Fitting a minibinder to a Streptomyces ANTAR domain

A protein surface that mixes nonpolar side chains with charged and polar ones poses two problems: a binder must cover the oily parts closely, and it must leave the polar groups either paired or open to water. The largely helical site considered here, on an ANTAR domain-containing protein from Streptomyces, is such a surface. Everything said here about binding, structures and outcomes alike, comes from computational prediction rather than measurement.

The target sequence, possibly one domain of the protein, is: MIERGEDEGRIADLESEVAHLRQALKSRALIDHAIGVVITIGGLPPEDGLEVLKYISQHTNIKLRVVADDLVRWPSTRHLTRSVRLALPHAIEHARRMRRHRARMAEGGDLRNAPQ

The starting 65-residue minibinder is: MSPRERVKRLLREFPDEIPPEYRRNMERQLERYPDISEHVFEGAERVLRPYIEISREEQERLRRS

Predicted structure:
């Protein structure tokens, strides 16, 4: 019956969509776990945690998800990939500098007339 | 128990085992960011738990002495 073939196709499409949504949720959870690790250690607001991860990823050429996975495993394994370990202190300091800059812009009423 | 509540419990029950800086960091997050993802607190717990486990091992060793 034509309807049965259409139902099977629709079920497969829905199953594919569910799988994609589950993967996206898993990836977001991993990123959030890694944010928790770095903000605990670095004393950072949650929004700065993502900046740390992005900085490491960009400066090591390691995909963001792989950086996150390495950081999430680090407290129990006591191991970080060498390039991630070396980049981490710089990433935390970078995030702190960016937060201080944003705070100055907000306090100063931004642009207070262009600098001279 | 939610990850957020587990972190609160660890901070309360193990005040001397958790590094003071990490405790202050987490107390700030709990106070200032009520809406952050529970997965963030799962990450925080991963940082804190080894300190608690080390303390338990130390206490067990002393009992055997």
């Amino acid at each position: 019956m034509i309807e049965r073939g259409e139902d099977e196709g629709r079920i497969a499409d829905l199953e594919s969509e569910v799988a994609h949504l589950r993967q996206a949720l898993k990836s977001r959870a991993l990123i959030d776990h890694a944010i928790g690790v770095v903000i605990t250690i670095g004393g950072l607001p949650p929004e700065d945690g993502l900046e740390v991860l992005k900085y490491i990823s960009q400066h090591t050429n390691i995909k963001l998800r792989v950086v996150a996975d390495d950081l999430v495993r680090w407290p129990s394994t006591r191991h970080l990939t060498r390039s991630v370990r070396l980049a981490l202190p710089h990433a935390i300091e970078h995030a702190r500098r960016m937060r201080r800059h944003r705070a100055r812009m907000a306090e100063g009423g931004d642009l207070r007339n262009a600098p001279q | 128990m939610s990850p957020r509540e587990r972190v609160k419990r660890l901070l309360r029950e193990f005040p001397d085992e958790i590094p003071p800086e990490y405790r202050r960091n987490m107390e700030r997050q709990l106070e200032r960011y009520p809406d952050i993802s529970e997965h963030v607190f799962e990450g925080a717990e991963r940082v804190l738990r080894p300190y608690i486990e080390i303390s338990r091992e130390e206490q067990e060793r002393l009992r055997r002495s």

The binder meets the target with its second and third helices and the loop between them. Every substitution is in the binder, and each trial is built on and compared with the best design so far.

The first trial, Val47Ala, is inferior by the score. In the binder's third helix, Val47 rests against the target's Val37, Thr40 and Ile41, whereas alanine no longer reaches Val37. The branched side chain probably covers this mostly nonpolar patch better, and valine stays.

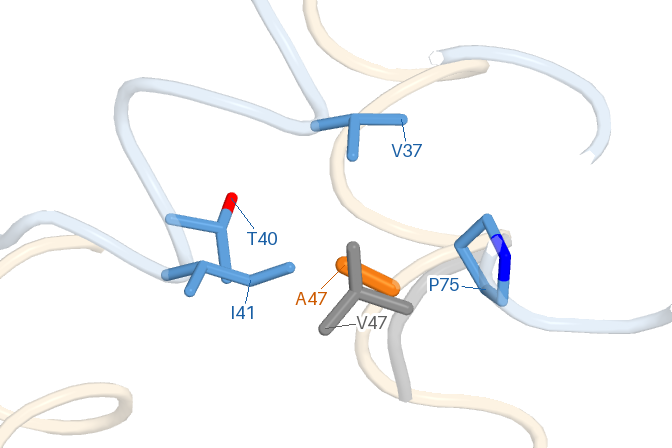
Val47Ala beside the target's Val37, Thr40, Ile41 and Pro75, with the old side chain gray, the new one orange and target residues blue. The close-ups each come from a single predicted structure, whose polar contacts are dashed; only those that persist from model to model count as bonds in the text.

Gly43Leu brings a large predicted loss. The binder's Gly43, also in the third helix, lies just within reach of the target's His33, Gly36 and Val37. With leucine there, no reliable binding arrangement emerges. The helices likely approach too closely to admit its side chain, so glycine is kept.

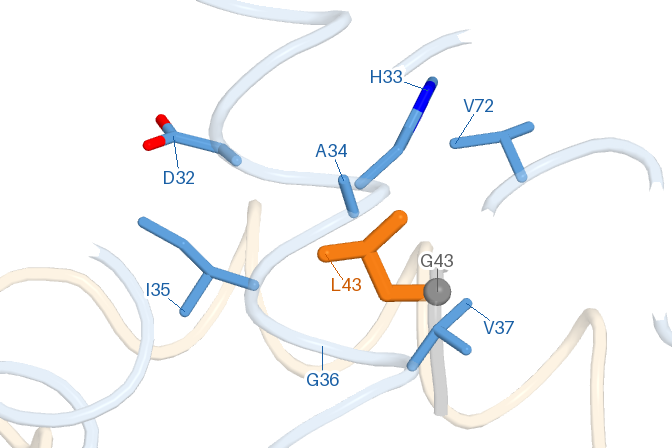
Gly43Leu laid onto the earlier design's pose, with target residues Asp32 through Val37 and Val72.

Arg28Asn leaves the score essentially unchanged. The binder's Arg28, in the second helix, only grazes the target's Gly43, and asparagine makes no consistent contact. The position appears peripheral. Like other neutral substitutions, this one is not carried forward.

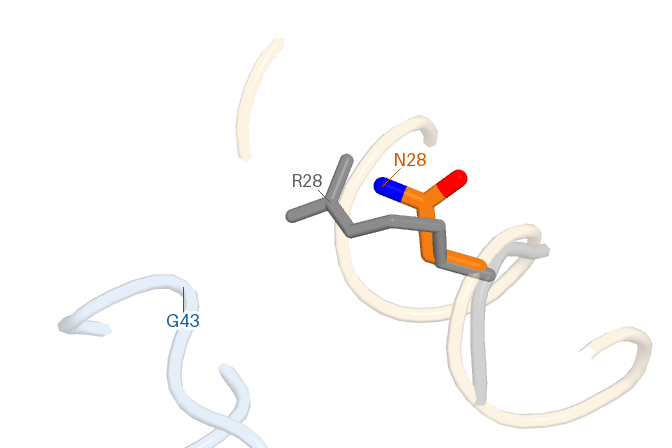
Arg28Asn near the target's Gly43.

Ala44Glu is superior by the score and is adopted. In the third helix, alanine brushes the target's Gly36, Val37 and Thr40, while glutamate settles against Gly36. Elsewhere, the binder's His39 loses its hydrogen bond to the target's His33, and the binder's Val47 parts from the target's Ile41. These contacts do not readily explain the improvement.

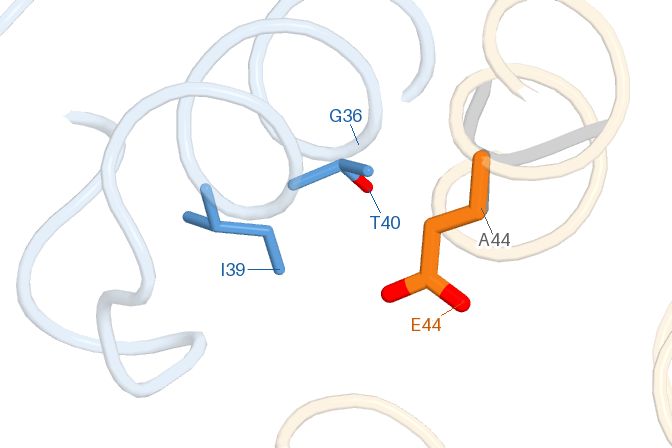
Ala44Glu with the target's Gly36, Ile39 and Thr40.

Glu44Gly yields a predicted gain and enters the best design so far. Glycine makes only glancing contact with the target's Gly36, Val37 and Thr40, but the binder's Val47 regains the target's Ile41. Removing the side chain may let the helix sit more snugly. Size cannot be the whole explanation, however, since glutamate outperforms the smaller alanine.

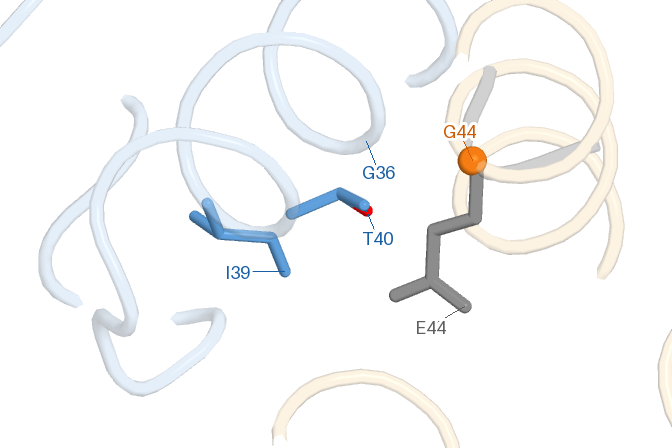
Glu44Gly with the target's Gly36, Ile39 and Thr40.

With Glu42Lys, the score holds about level. Both side chains lie against the target's His33 from the third helix. Reversing the charge makes little difference, which suggests that this contact does not depend on an acidic group.

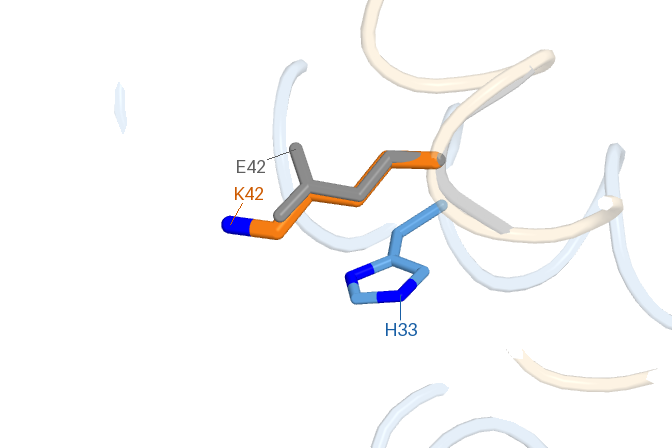
Glu42Lys beside the target's His33.

Ile54Val produces neither a predicted gain nor a loss. Far along the third helix, isoleucine skims the target's Arg78, and the shorter valine has no lasting contact. So light a touch seems to contribute little.

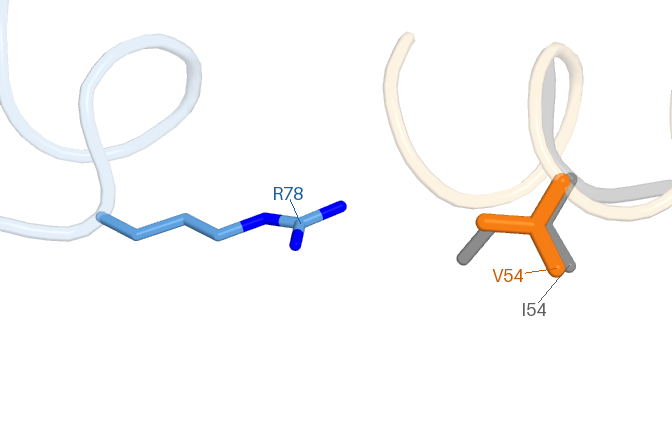
Ile54Val near the target's Arg78.

Gly44Trp is far inferior by the score. Where glycine hardly meets the target, tryptophan presses on the target's Gly36 and Ile39 and hydrogen-bonds to the Gly36 backbone. Meanwhile, the binder's Val47 loses the target's Ile41, and the binder's Asn25 shifts its hydrogen bond from the backbone of the target's Thr40 to that of Ile39. The rigid ring probably displaces the binder, costing more than its own contacts return. Glycine stays.

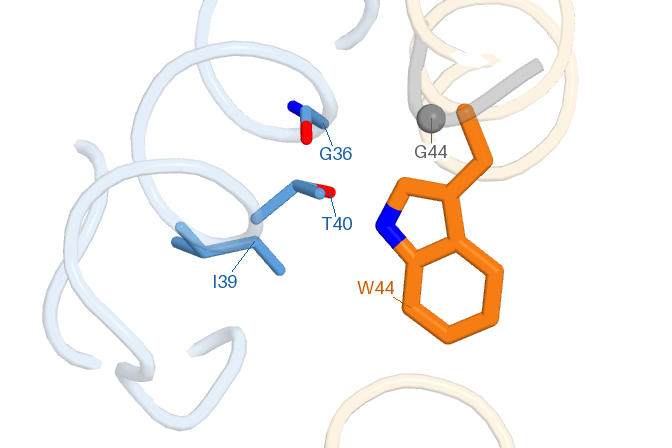
Gly44Trp with the target's Gly36, Ile39 and Thr40.

For Tyr22Ala, the result is a large predicted loss. The tyrosine extends from the second helix over the target's Thr40 and Ile41, which alanine cannot reach. The binder's Asn25 again loses its bond to the target's Thr40 backbone, and the binder's Pro50 leaves the target's Pro75. The ring likely both buries nonpolar surface and holds the binder in position, and it is retained.

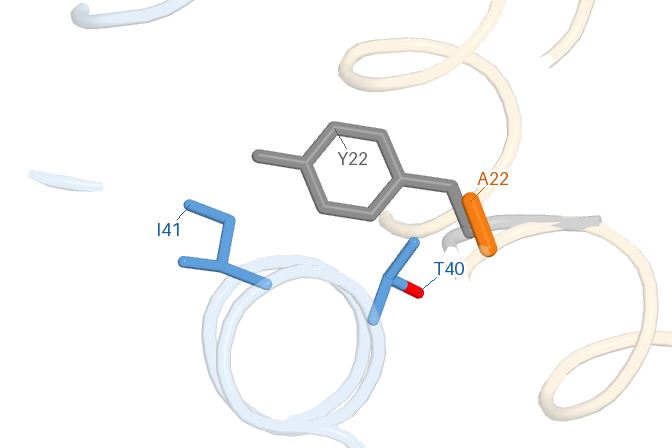
Tyr22Ala beside the target's Thr40 and Ile41.

Ile36Val scores about the same. From the binder's loop, either residue rests on the target's Pro46. Although the binder's Ser37 and Val40 loosen their packing on the target's Asp32 and Gly36, respectively, the smaller branched side chain appears sufficient.

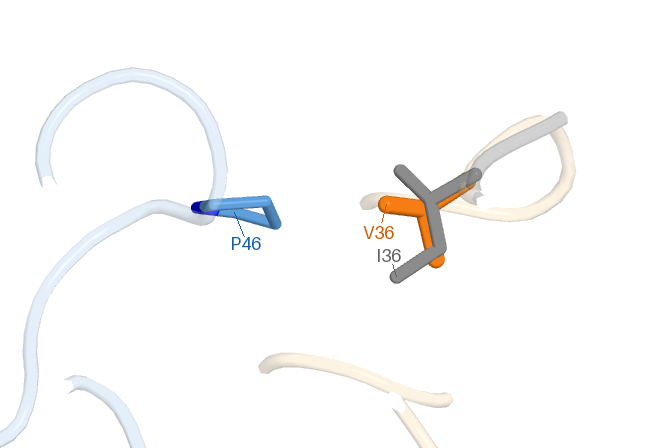
Ile36Val beside the target's Pro46.

Met26Ile + Pro50Trp is superior by the score, and both substitutions are carried forward. In the second helix, isoleucine keeps methionine's contact with the target's Thr40. In the third, proline touches the target's Pro75, while tryptophan spreads across Trp74, Pro75 and Arg78. The binder's Gln29 also gains a hydrogen bond to the target's Thr40, and its Glu57 forms a salt bridge with the target's Arg78. A broad aromatic ring suits such neighbors, and replacing proline may steady the helix, but neither substitution is tested alone, so the credit belongs to the pair.

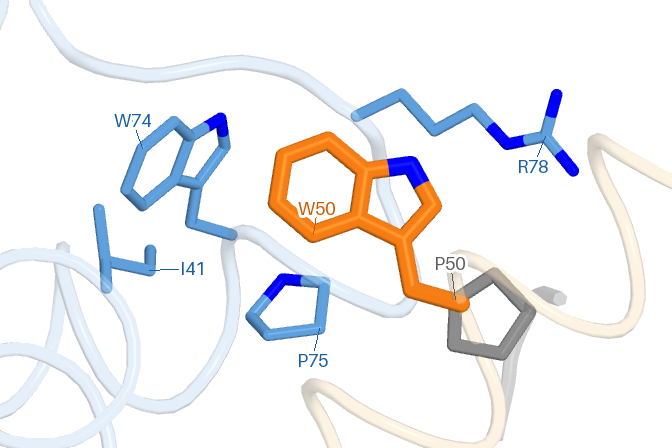
Pro50Trp, one of the paired substitutions, with the target's Ile41, Trp74, Pro75 and Arg78.

Glu42Ala makes no appreciable difference to the score. Alanine still touches the target's His33, though the binder's Gln29 loses its hydrogen bond to the target's Thr40. Together with the lysine result, this suggests that binder position 42 needs neither length nor a particular charge.

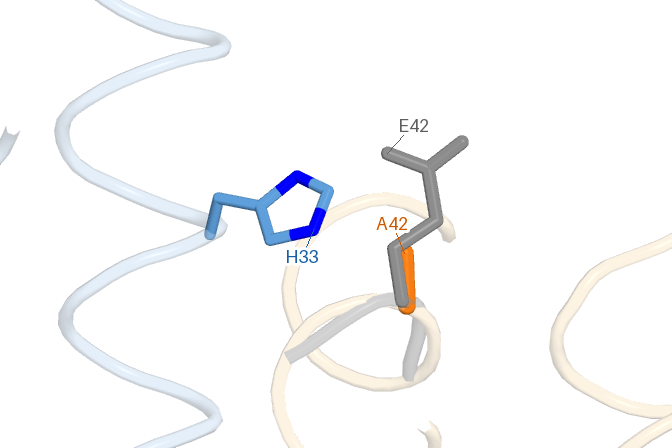
Glu42Ala beside the target's His33.

Gln29Asn is on a par with the best design so far. In the second helix, glutamine lies against the target's Ile39 and hydrogen-bonds to Thr40, whereas the shorter asparagine touches the target's Pro46. The binder's Asn25 trades its bond to the target's Thr40 backbone for bonds to the backbone of Ile39 and Leu44. These amides seem able to find alternative partners of similar value.

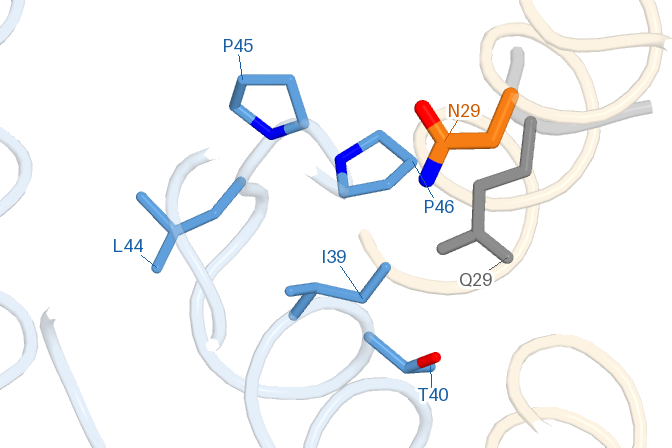
Gln29Asn with the target's Ile39, Thr40, Leu44, Pro45 and Pro46.

After Glu57Ala, the score is little changed. Alanine gives up the salt bridge from the third helix to the target's Arg78, while the binder's Asn25 and Tyr33 pick up the target's Gly43 and Pro45, respectively. An ion pair at an interface's edge competes with water, which may explain why this one is dispensable.

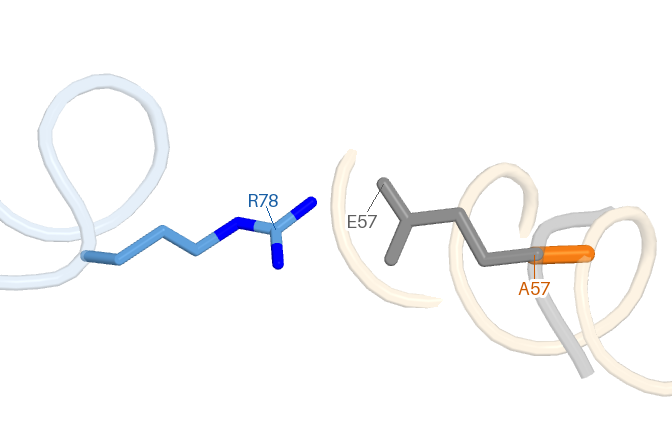
Glu57Ala near the target's Arg78.

Glu53Trp gives a predicted loss and is dropped. The glutamate, in the third helix, only brushes the target's Arg78. Tryptophan lies against that arginine, and the salt bridge from the binder's Glu57 disappears. Since losing that bridge is harmless in the preceding trial, the cause may instead be crowding or the removal of negative charge at position 53.

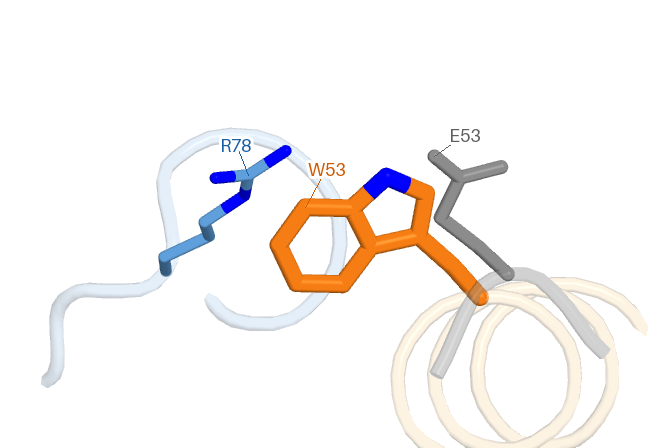
Glu53Trp beside the target's Arg78.

Arg46Glu comes out roughly even by the score. The arginine, in the third helix, touches the target's His33, Val72 and Pro75, and hydrogen-bonds to His33 and the Val72 backbone. Glutamate keeps only the Pro75 contact. The contacts do not explain this tolerance, a reminder that a well-connected residue need not be essential.

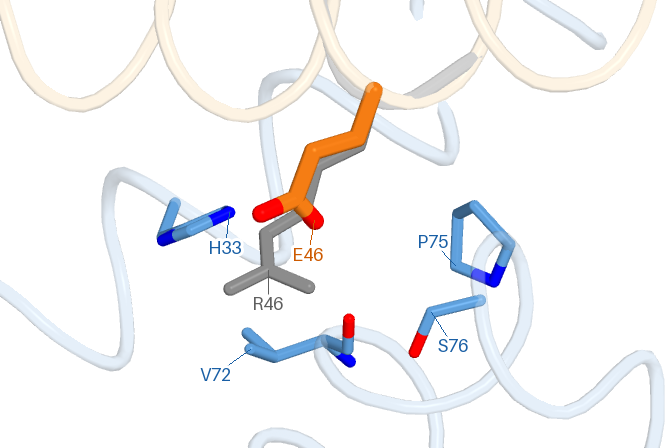
Arg46Glu with the target's His33, Val72, Pro75 and Ser76.

Glu53Trp + Glu57Arg proves inferior by the score, and neither is kept. Here tryptophan, like the glutamate it replaces, only skims the target's Arg78, and the new arginine forfeits the salt bridge without finding another partner. The binder's Trp50 also loses the target's Trp74. Like charges may repel, but Glu53Trp is already unfavorable alone, so the arginine's share is uncertain.

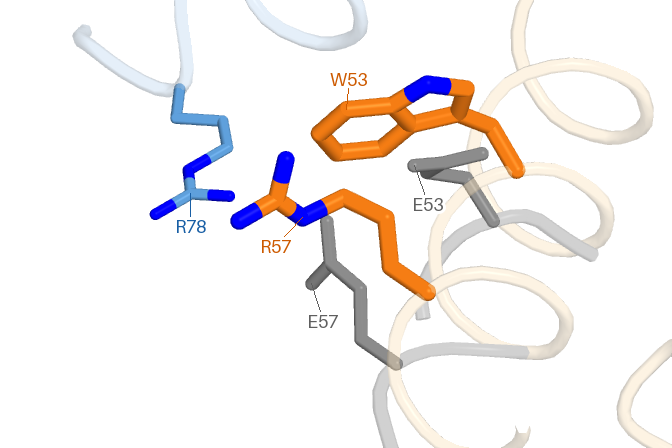
Glu53Trp + Glu57Arg near the target's Arg78.

Tyr33His results in a large predicted loss and is discarded. In the binder's loop, both rings touch the target's Pro46. With histidine, however, the binder's Tyr22 slips from the target's Thr40 and Ile41 toward the target's Gly43, and the binder's Asn25 loses its bond to the Thr40 backbone. The larger, less polar tyrosine ring may help keep the second helix in register.

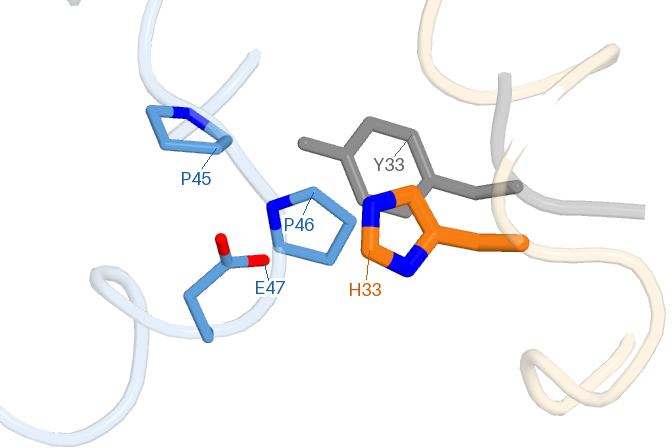
Tyr33His with the target's Pro45, Pro46 and Glu47.

The best design overall carries Met26Ile + Ala44Gly + Pro50Trp. It is far superior to the start by the score, and its interface is predicted with confidence.

Its sequence is: MSPRERVKRLLREFPDEIPPEYRRNIERQLERYPDISEHVFEGGERVLRWYIEISREEQERLRRS

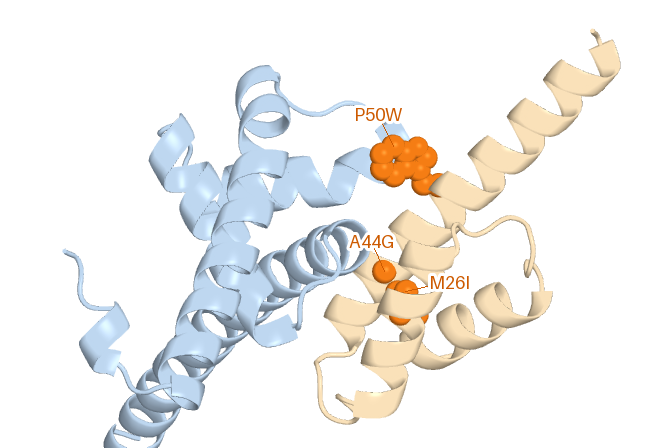
The whole final complex, with the target pale blue, the binder pale orange and side chains that differ from the start as orange spheres.

For this target, the predictions favor nonpolar coverage around a closely fitting helix. The binder's Tyr22 and branched Val47 cover the target's Thr40 and Ile41, with Val47 also reaching Val37, while the binder's Tyr33 rests on the target's Pro46. Shrinking any of these carries a predicted cost. Glycine is the preferred residue among those tried at binder positions 43 and 44, facing the target's Gly36 and Val37. The binder's Ile26 against the target's Thr40, and its Trp50 across the target's Trp74, Pro75 and Arg78, are favored as a pair.

Binder positions 28, 29, 36, 42, 46, 54 and 57 tolerate the single substitutions tried, even where a hydrogen bond or salt bridge is lost. The predictions argue against bulky side chains at binder positions 43 and 44, tryptophan at 53, and new contacts that come at the expense of the central nonpolar fit.